A nanobody against the regulatory protein RecX

The surface this nanobody covers is a largely helical patch of RecX from a Phycisphaerae bacterium. Alanines, valines, a leucine and a phenylalanine lie there among charged and polar side chains.

The target sequence is: MIAKIQLGEVKQECFDAAIRLLESRLHSRAELQRKLGRKEFGGVVIGAVLDDLTRLNYIDDARFAATKALTAAQRKQHGPRRAMLELAKAGVTGETARRAVENVYEVTDSLFIARQLAQKRAERLRKLDPIVARRRLAGMLLRRGFEYETIRPVIDEVLGDVQDGTSSD

The starting nanobody is: QVQLQESGGGLVQPGGSLRLSCAASGSISSDYAMGWYRQAPGKQREPVAISYPGGSTSYAEPVKGRFTISRDNAQNKVYLQMNSLKPEDTAVYYCWLLILSSVTLSWGQGTQVTVSS

A model of the two together, with the target as the first chain:
């Protein structure tokens, strides 16, 4: 009896703490679990609160993943591999992460984003030796999480074809 | 679940303007992104413009400065204002909608835009 009353009060405090965190932004279940743990709530209490928040639709890892992948594409100009990595850091993996990244990058197409990044740098890169410019642009796009199949045509489009006259004329 | 209907396509002279509309029917209870793709004869689909949750936008390079995407959240509509049209803009234009909570992507049927003298 006393233990149930004490758990109810602690659970309410944990719930209120989670609501305050959610007022600032969306969180994944794993992010809330970590933050509530740092506030020294017990794991049983945290689990119960997170289950209630999920049932009440205050948290939803699918929505979190889609929102974070959109932000990755739009504001951070990341490719799909980097978006998957950032979701994994937030504790969202597997089918939930794959569905979000696949659907987001279907409409924000990796070529679209990589082209925008490359075009921002084009004037400066064209002042360099062509081999150096191509390597530098490729490295930048690779670090942002684009695949080689995306990187190569973007480089060719923005910096032009390599020697041997592969261009028309 | 969500159904999209484009309108506003047609035949226009080079340098002219058109305004495309896309109306989403059904109940949408979550944030969403909307946008436009186009497909010219014999070519793959390509992105045109994107309206993100929160009002930010992105444009494909060939249309920057000429096309403007906007949306009416009260009516769940997105618009594409196309100015200074060129023959290269001739394509079927498709709208799309991505609902974030269900991670559901919907496509419209397309509307023809033809730029020809």
């Amino acid at each position: 009896m006393i233990a149930k009353i004490q758990l109810g009060e602690v659970k309410q405090e944990c719930f209120d703490a989670a609501i305050r965190l959610l007022e600032s932004r969306l969180h994944s279940r794993a992010e809330l679990q970590r933050k509530l743990g740092r506030k020294e709530f017990g794991g049983v209490v945290i689990g119960a609160v997170l289950d209630d928040l999920t049932r009440l639709n205050y948290i939803d890892d699918a929505r979190f993943a889609a929102t974070k992948a959109l932000t990755a594409a739009q504001r951070k100009q990341h490719g799909p591999r980097r978006a998957m990595l950032e979701l994994a850091k937030a504790g969202v993996t597997g089918e939930t992460a794959r569905r979000a990244v696949e659907n987001v990058y279907e409409v924000t197409d990796s070529l679209f984003i990589a082209r925008q990044l490359a075009q921002k740098r084009a004037e400066r890169l064209r002042k360099l030796d062509p081999i150096v410019a191509r390597r530098r642009l490729a490295g930048m796009l690779l670090r942002r999480g684009f695949e080689y199949e995306t990187i190569r045509p973007v480089i060719d489009e923005v910096l032009g074809d390599v020697q041997d006259g592969t261009s028309s004329d | 679940q969500v159904q999209l209907q484009e309108s506003g396509g047609g035949l226009v002279q080079p340098g002219g303007s058109l305004r495309l509309s896309c109306a989403a029917s059904g109940s949408i209870s979550s944030d969403y992104a909307m946008g436009w793709y186009r497909q010219a004869p014999g070519k793959q689909r390509e992105p045109v413009a994107i309206s993100y949750p929160g009002g930010s936008t992105s444009y494909a390079e060939p249309v920057k400065g000429r096309f403007t995407i906007s949306r009416d959240n009260a009516q769940n509509k997105v618009y594409l204002q196309m100015n200074s049209l060129k023959p290269e803009d001739t394509a079927v234009y498709y709208c799309w909608l991505l609902i974030l909570s269900s991670v559901t992507l919907s496509w419209g049927q397309g509307t023809q835009v033809t730029v020809s003298s």

Numbering runs sequentially along each chain, without an antibody scheme. All the structures and outcomes here are model predictions, untested by experiment. Each step mutates the working design, the best so far, and is compared with it.

We begin with L98T, in the binder's CDR3, which is predicted to weaken affinity greatly. The leucine rests against the target's V104, and with threonine the model finds no reliable placement for the nanobody. A shorter, partly polar side chain probably cannot supply the same hydrophobic contact. We keep the starting design.

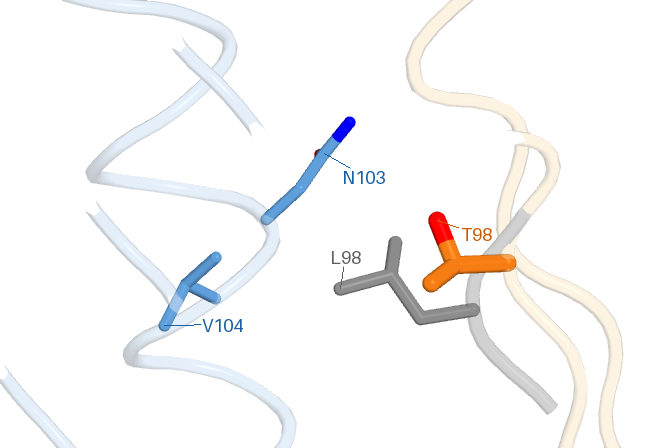
L98T near the target's N103 and V104, with the old side chain in gray, the new one in orange and target residues in blue. These views use one predicted model apiece and draw its polar contacts as dashes; a bond that most other predictions lack is treated as absent in the text.

The Y59L variant, in CDR2, is judged a worse binder in the model. The tyrosine only grazes the target's F112 and Q116, and leucine makes no lasting contact. Nearby, the binder's I50, P53 and S56 lose their contacts with the target's T108, L70 and Q74, so the ring may help position this loop. Tyrosine stays.

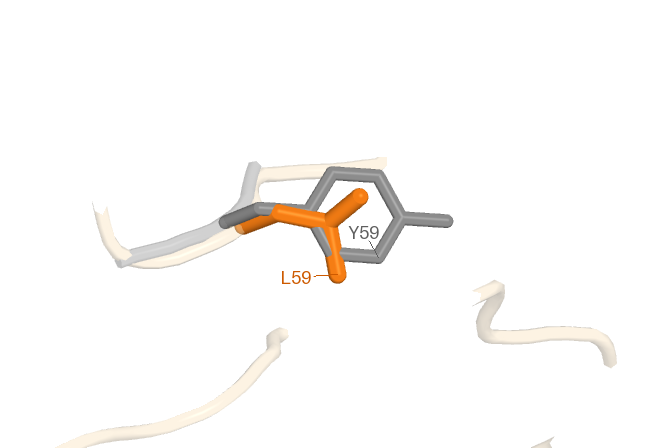
Y59L, with the old binder laid onto the new pose and no target residue close enough to draw.

Introducing P53D and V103A together is expected to lower binding sharply. In CDR2, aspartate gives up the proline's contact with the target's L70. In CDR3, valine touches the target's A62, R99, A100 and N103, with backbone hydrogen bonds to R99 and N103; alanine retains just the A100 contact and the N103 bond. This step cannot separate the two effects, and neither mutation is kept.

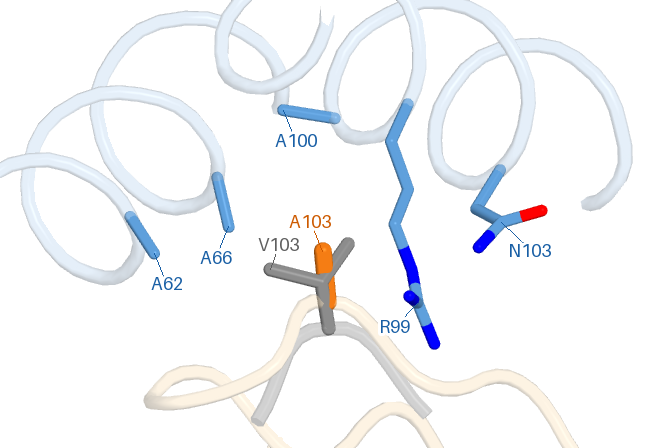
V103A with the target's A62, R99, A100 and N103.

The pair A33M and L100T is likely to be very detrimental to binding. The binder's A33, in CDR1, brushes the target's L70, while its L100, in CDR3, lies against A66 and L70. The variant has no dependable bound structure. Methionine might crowd the site, or threonine might cover it poorly, and we drop both.

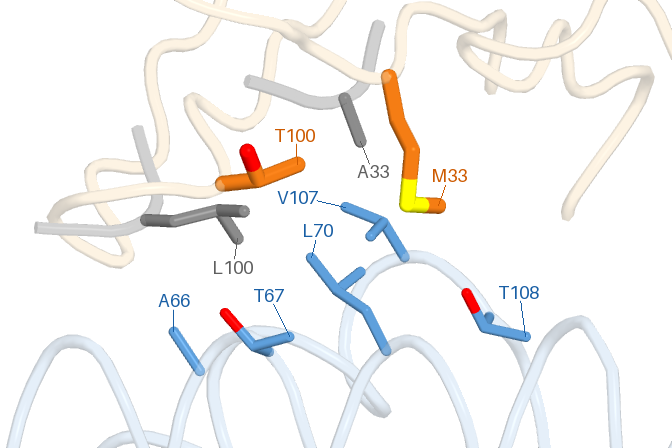
A33M and L100T with the target's A66, T67, L70, V107 and T108.

After I99Q, in CDR3, the predicted affinity is higher. Neither isoleucine nor glutamine holds a steady contact with RecX, so the contacts do not explain the gain. Perhaps a polar side chain suits a position that the target leaves uncovered. I99Q enters the working design.

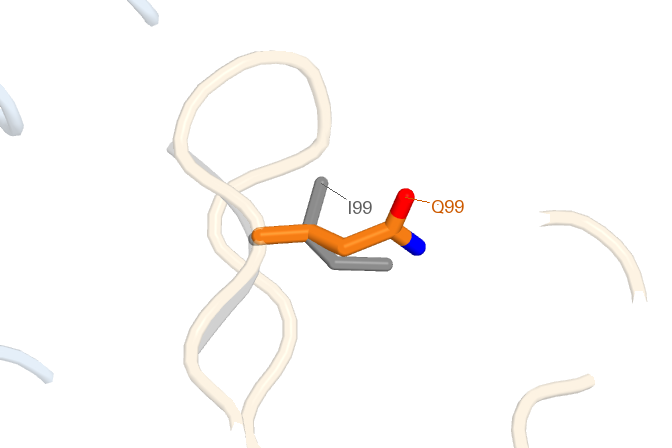
I99Q, with no target residue near enough to be drawn.

Now consider I50V, in CDR2: it weakens predicted affinity greatly. Isoleucine reaches the target's T108, whereas valine, one carbon smaller, meets Q74. The binder's Y37 and S56 lose hydrogen bonds and its L98 leaves the target's V104, although CDR3 gains contacts with the target's D60 and R63. The nanobody seems to settle differently without isoleucine's reach, so I50 remains.

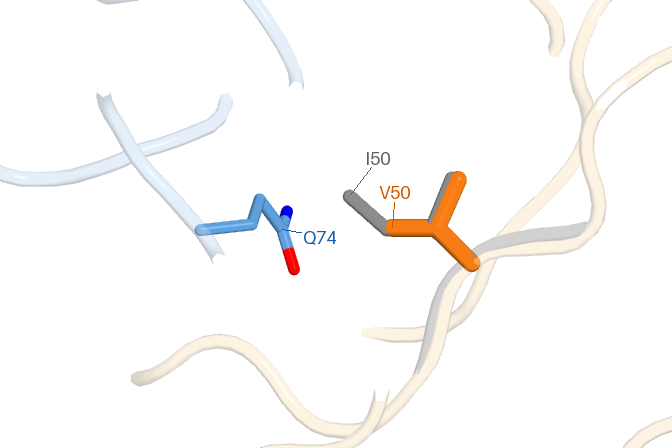
I50V and the target's Q74, with the old binder laid onto the new pose.

A variant with L100T and L105Y, both in CDR3, is computed to bind far worse. One leucine covers the target's A66 and L70, the other E106 and V107, and no trustworthy complex emerges once they are replaced. L100T has now appeared in two such pairs, which makes it a suspect without isolating it. Both leucines stay.

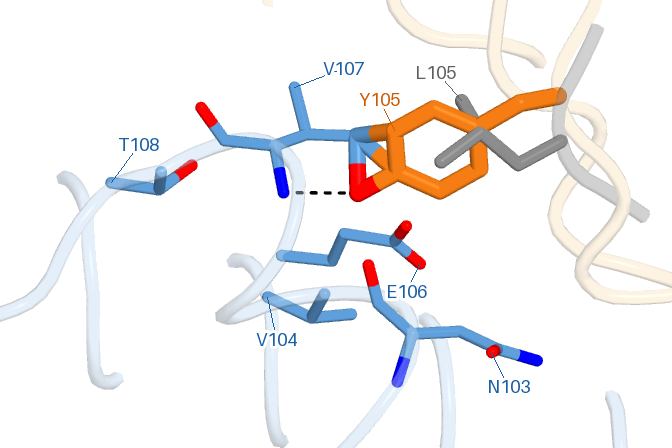
L105Y with the target's N103, V104, E106, V107 and T108.

Introducing P53V in CDR2 with T104R in CDR3 is predicted to lower binding substantially. Valine fails to hold the proline's contact with the target's L70, and arginine trades threonine's faint touch on the target's R99 for one on N103. The binder's Y37 gains hydrogen bonds, but its I50, S56 and L98 lose their partners. Proline's rigidity may matter, though either mutation could be responsible. We keep neither.

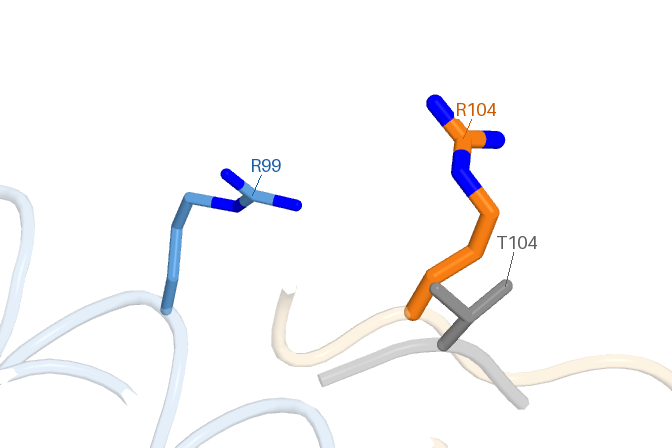
T104R beside the target's R99.

W96I, at the base of CDR3, is likely to harm binding severely. Tryptophan lies against the target's V107, and with isoleucine the model cannot place the binder with confidence. Isoleucine is hydrophobic too, so the broad face of the ring is probably what counts. Tryptophan is retained.

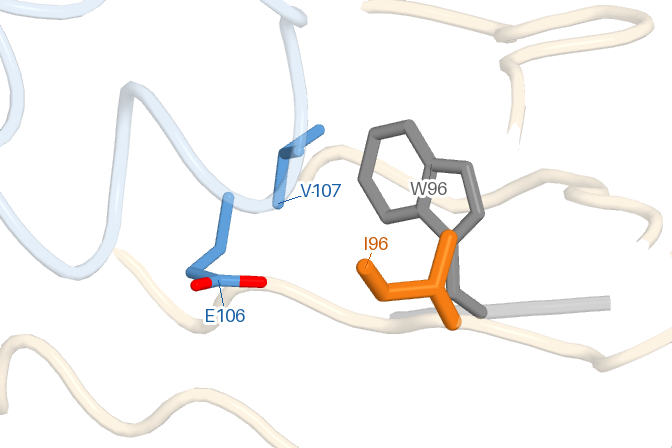
W96I with the target's E106 and V107.

After L98R, the computed affinity is much lower. The leucine's partner, the target's V104, offers nothing to balance a positive charge, and no reliable complex is found. Burying arginine there would presumably be costly, and the working design is unchanged.

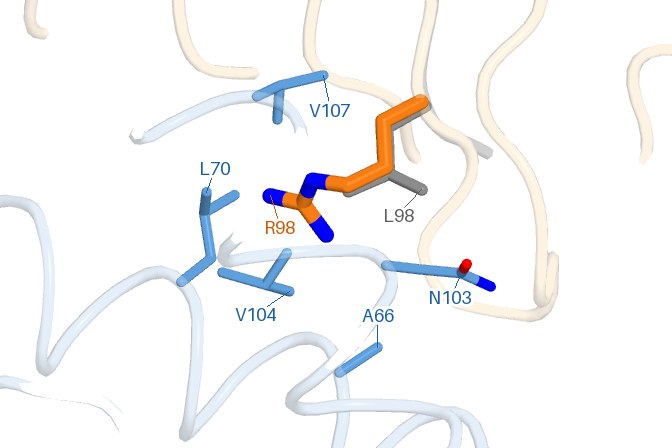
L98R laid onto the earlier design's pose, with the target's A66, L70, V104 and V107.

Take D31S, in CDR1, which is predicted to weaken affinity a great deal. The aspartate forms a salt bridge with the target's R63 in the starting design, though it only skims that residue in the working design. Serine has no stable contact. So faint a touch hardly explains the loss, but charge attraction may act even across a gap. We keep aspartate.

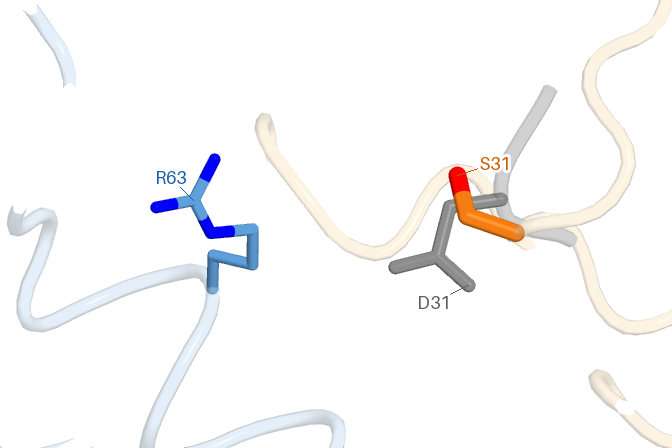
D31S and the target's R63.

The L98N variant is judged far worse in predicted binding. Asparagine is close to leucine in size, yet it brings a polar amide to the target's V104, and again the binder has no convincing placement. Threonine, arginine and asparagine together suggest that this position needs to be nonpolar. Leucine stays.

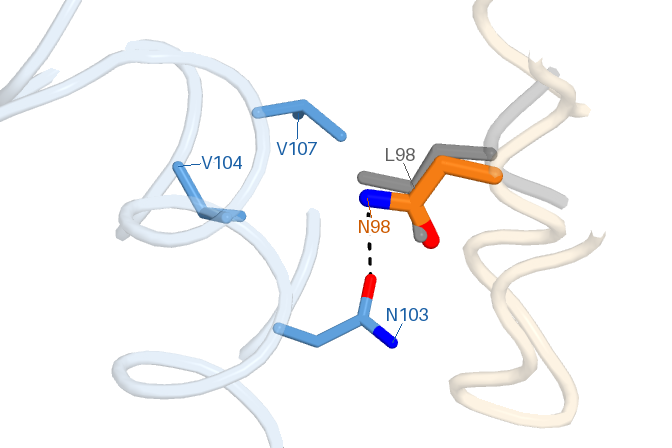
L98N with the target's N103, V104 and V107.

Introducing L100S is expected to lower binding steeply. A small hydroxyl side chain replaces the leucine that covers the target's A66 and L70, and no dependable complex results. This single mutation shows that position 100 matters in its own right, probably through hydrophobic packing. It is set aside.

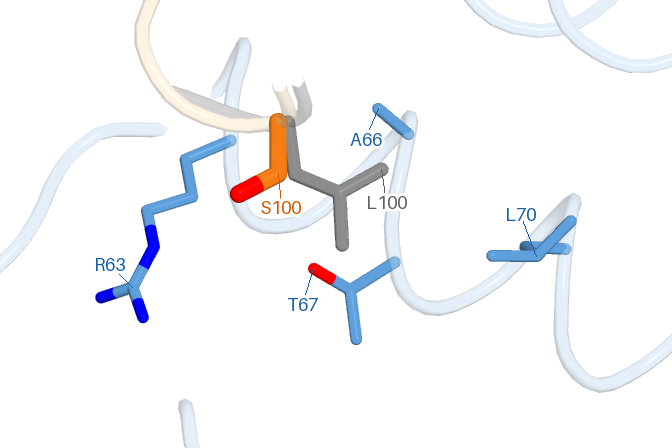
L100S laid onto the earlier design's pose, with the target's R63, A66, T67 and L70.

L100Y is likely to be strongly detrimental to binding. Tyrosine keeps the contacts with the target's A66 and L70 and adds R63. However, the binder's L98 moves from the target's V104 to L70, and its I50 and S56 lose T108 and Q74. The ring appears to displace the rest of the interface, suggesting that leucine, which we keep, is about the size this site takes.

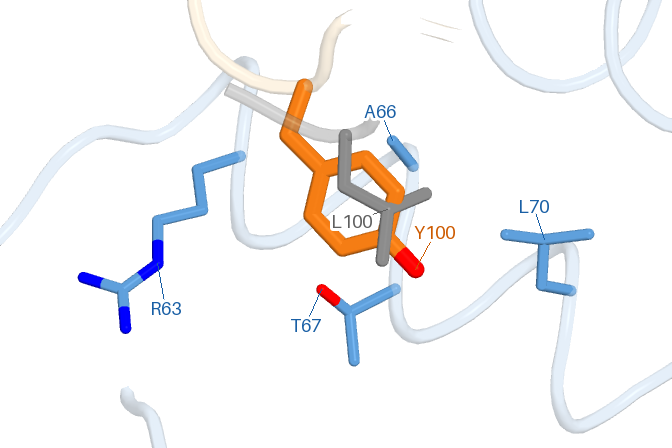
L100Y with the target's R63, A66, T67 and L70.

After I50T and S56V, both in CDR2, the modelled affinity is far lower. Threonine loses isoleucine's contact with the target's T108. Valine has no hydroxyl for serine's hydrogen bond to the target's Q74 and leans on R75 instead. The result agrees with I50V in favoring a longer side chain at 50, but we cannot divide the blame. Neither is carried forward.

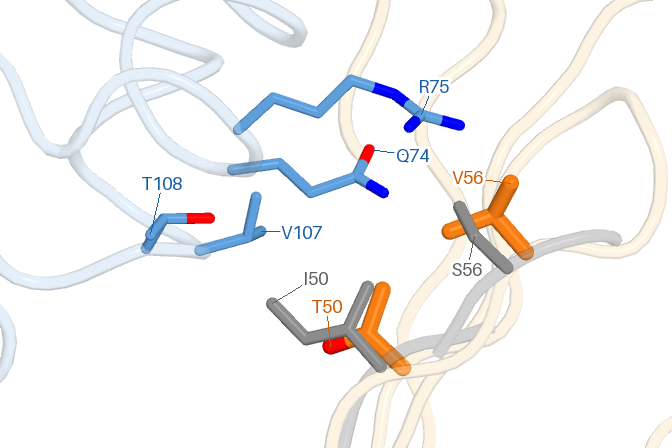
I50T and S56V with the target's Q74, R75, V107 and T108.

Now W96N, which greatly weakens predicted affinity. Asparagine scarcely reaches the target's E106 and V107, and the binder's L105 also comes away from V107. New contacts from the binder's Y37, S58 and W107 do not make up for this. As with isoleucine, the smaller side chain probably leaves V107 poorly covered, so tryptophan remains.

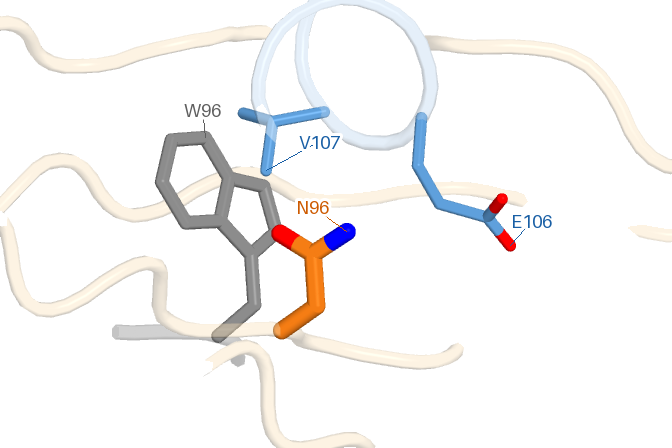
W96N with the target's E106 and V107.

The V103A variant, this time with no accompanying mutation, is judged better in computed binding. Alanine touches the target's A100 and keeps the backbone hydrogen bond to N103, but gives up the R99 bond and valine's broader packing. The binder's L105 gains a contact with the target's N103, though the contacts do not clearly explain the improvement. This points toward P53D as the trouble in the earlier pair, with the caution that I99Q was absent then. V103A joins the working design.

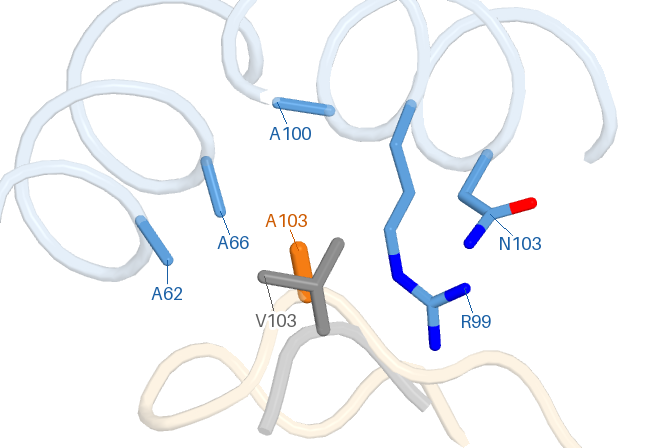
V103A with the target's A62, A66, R99, A100 and N103.

Introducing S58T in CDR2 along with A103V is predicted to raise binding. Threonine lightly touches the target's Q74, where serine had no steady contact. Valine again spreads across the target's A62, A66, R99, A100 and N103 and restores the backbone bond to R99. The binder's D31 regains its salt bridge with the target's R63, while L105 leaves N103. We keep both. Since this variant differs from the earlier I99Q design only by S58T, threonine probably helps; whether valine beats alanine alongside it is untested.

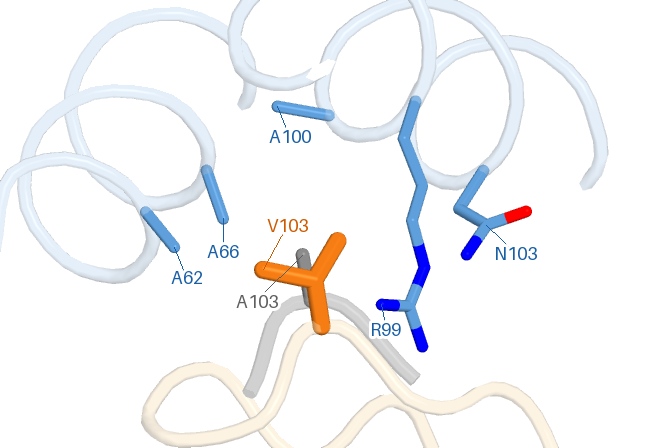
A103V with the target's A62, A66, R99, A100 and N103.

That design is the best overall. It differs from the start by S58T and I99Q, has a confidently modelled interface, and is predicted to bind far better.

Its sequence is: QVQLQESGGGLVQPGGSLRLSCAASGSISSDYAMGWYRQAPGKQREPVAISYPGGSTTYAEPVKGRFTISRDNAQNKVYLQMNSLKPEDTAVYYCWLLQLSSVTLSWGQGTQVTVSS

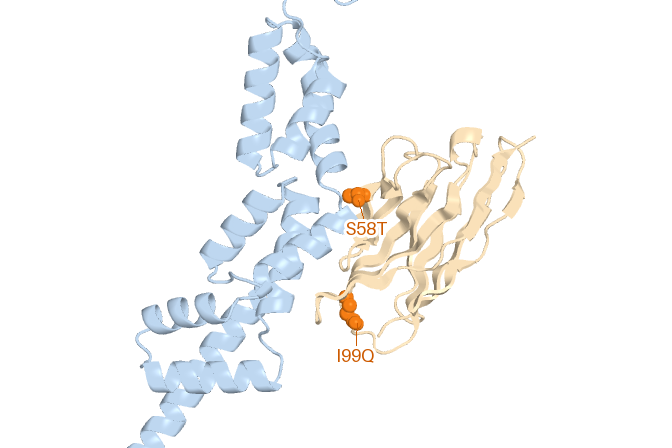
The whole final complex, with the target in pale blue, the binder in pale orange and the side chains that differ from the start as orange spheres.

So what does this surface want? The predictions favor closely fitted hydrophobic side chains on the binder: tryptophan at 96 against the target's V107, leucine at 98 against V104, leucine at 100 over A66 and L70, and isoleucine at 50 reaching T108. Around these, they favor aspartate at 31 facing the target's R63 and tyrosine at 59. The case for keeping the binder's P53, S56 and L105 is less direct, as they change only in pairs.

There is room to vary at the margins. The predictions favor glutamine at 99 and probably threonine at 58, while position 103 accepts alanine or valine, each with a backbone bond to the target's N103. They argue against polar or charged residues at 98, smaller side chains at 50 and 96, and either a small polar residue or a bulky ring at 100, even when that ring adds a contact.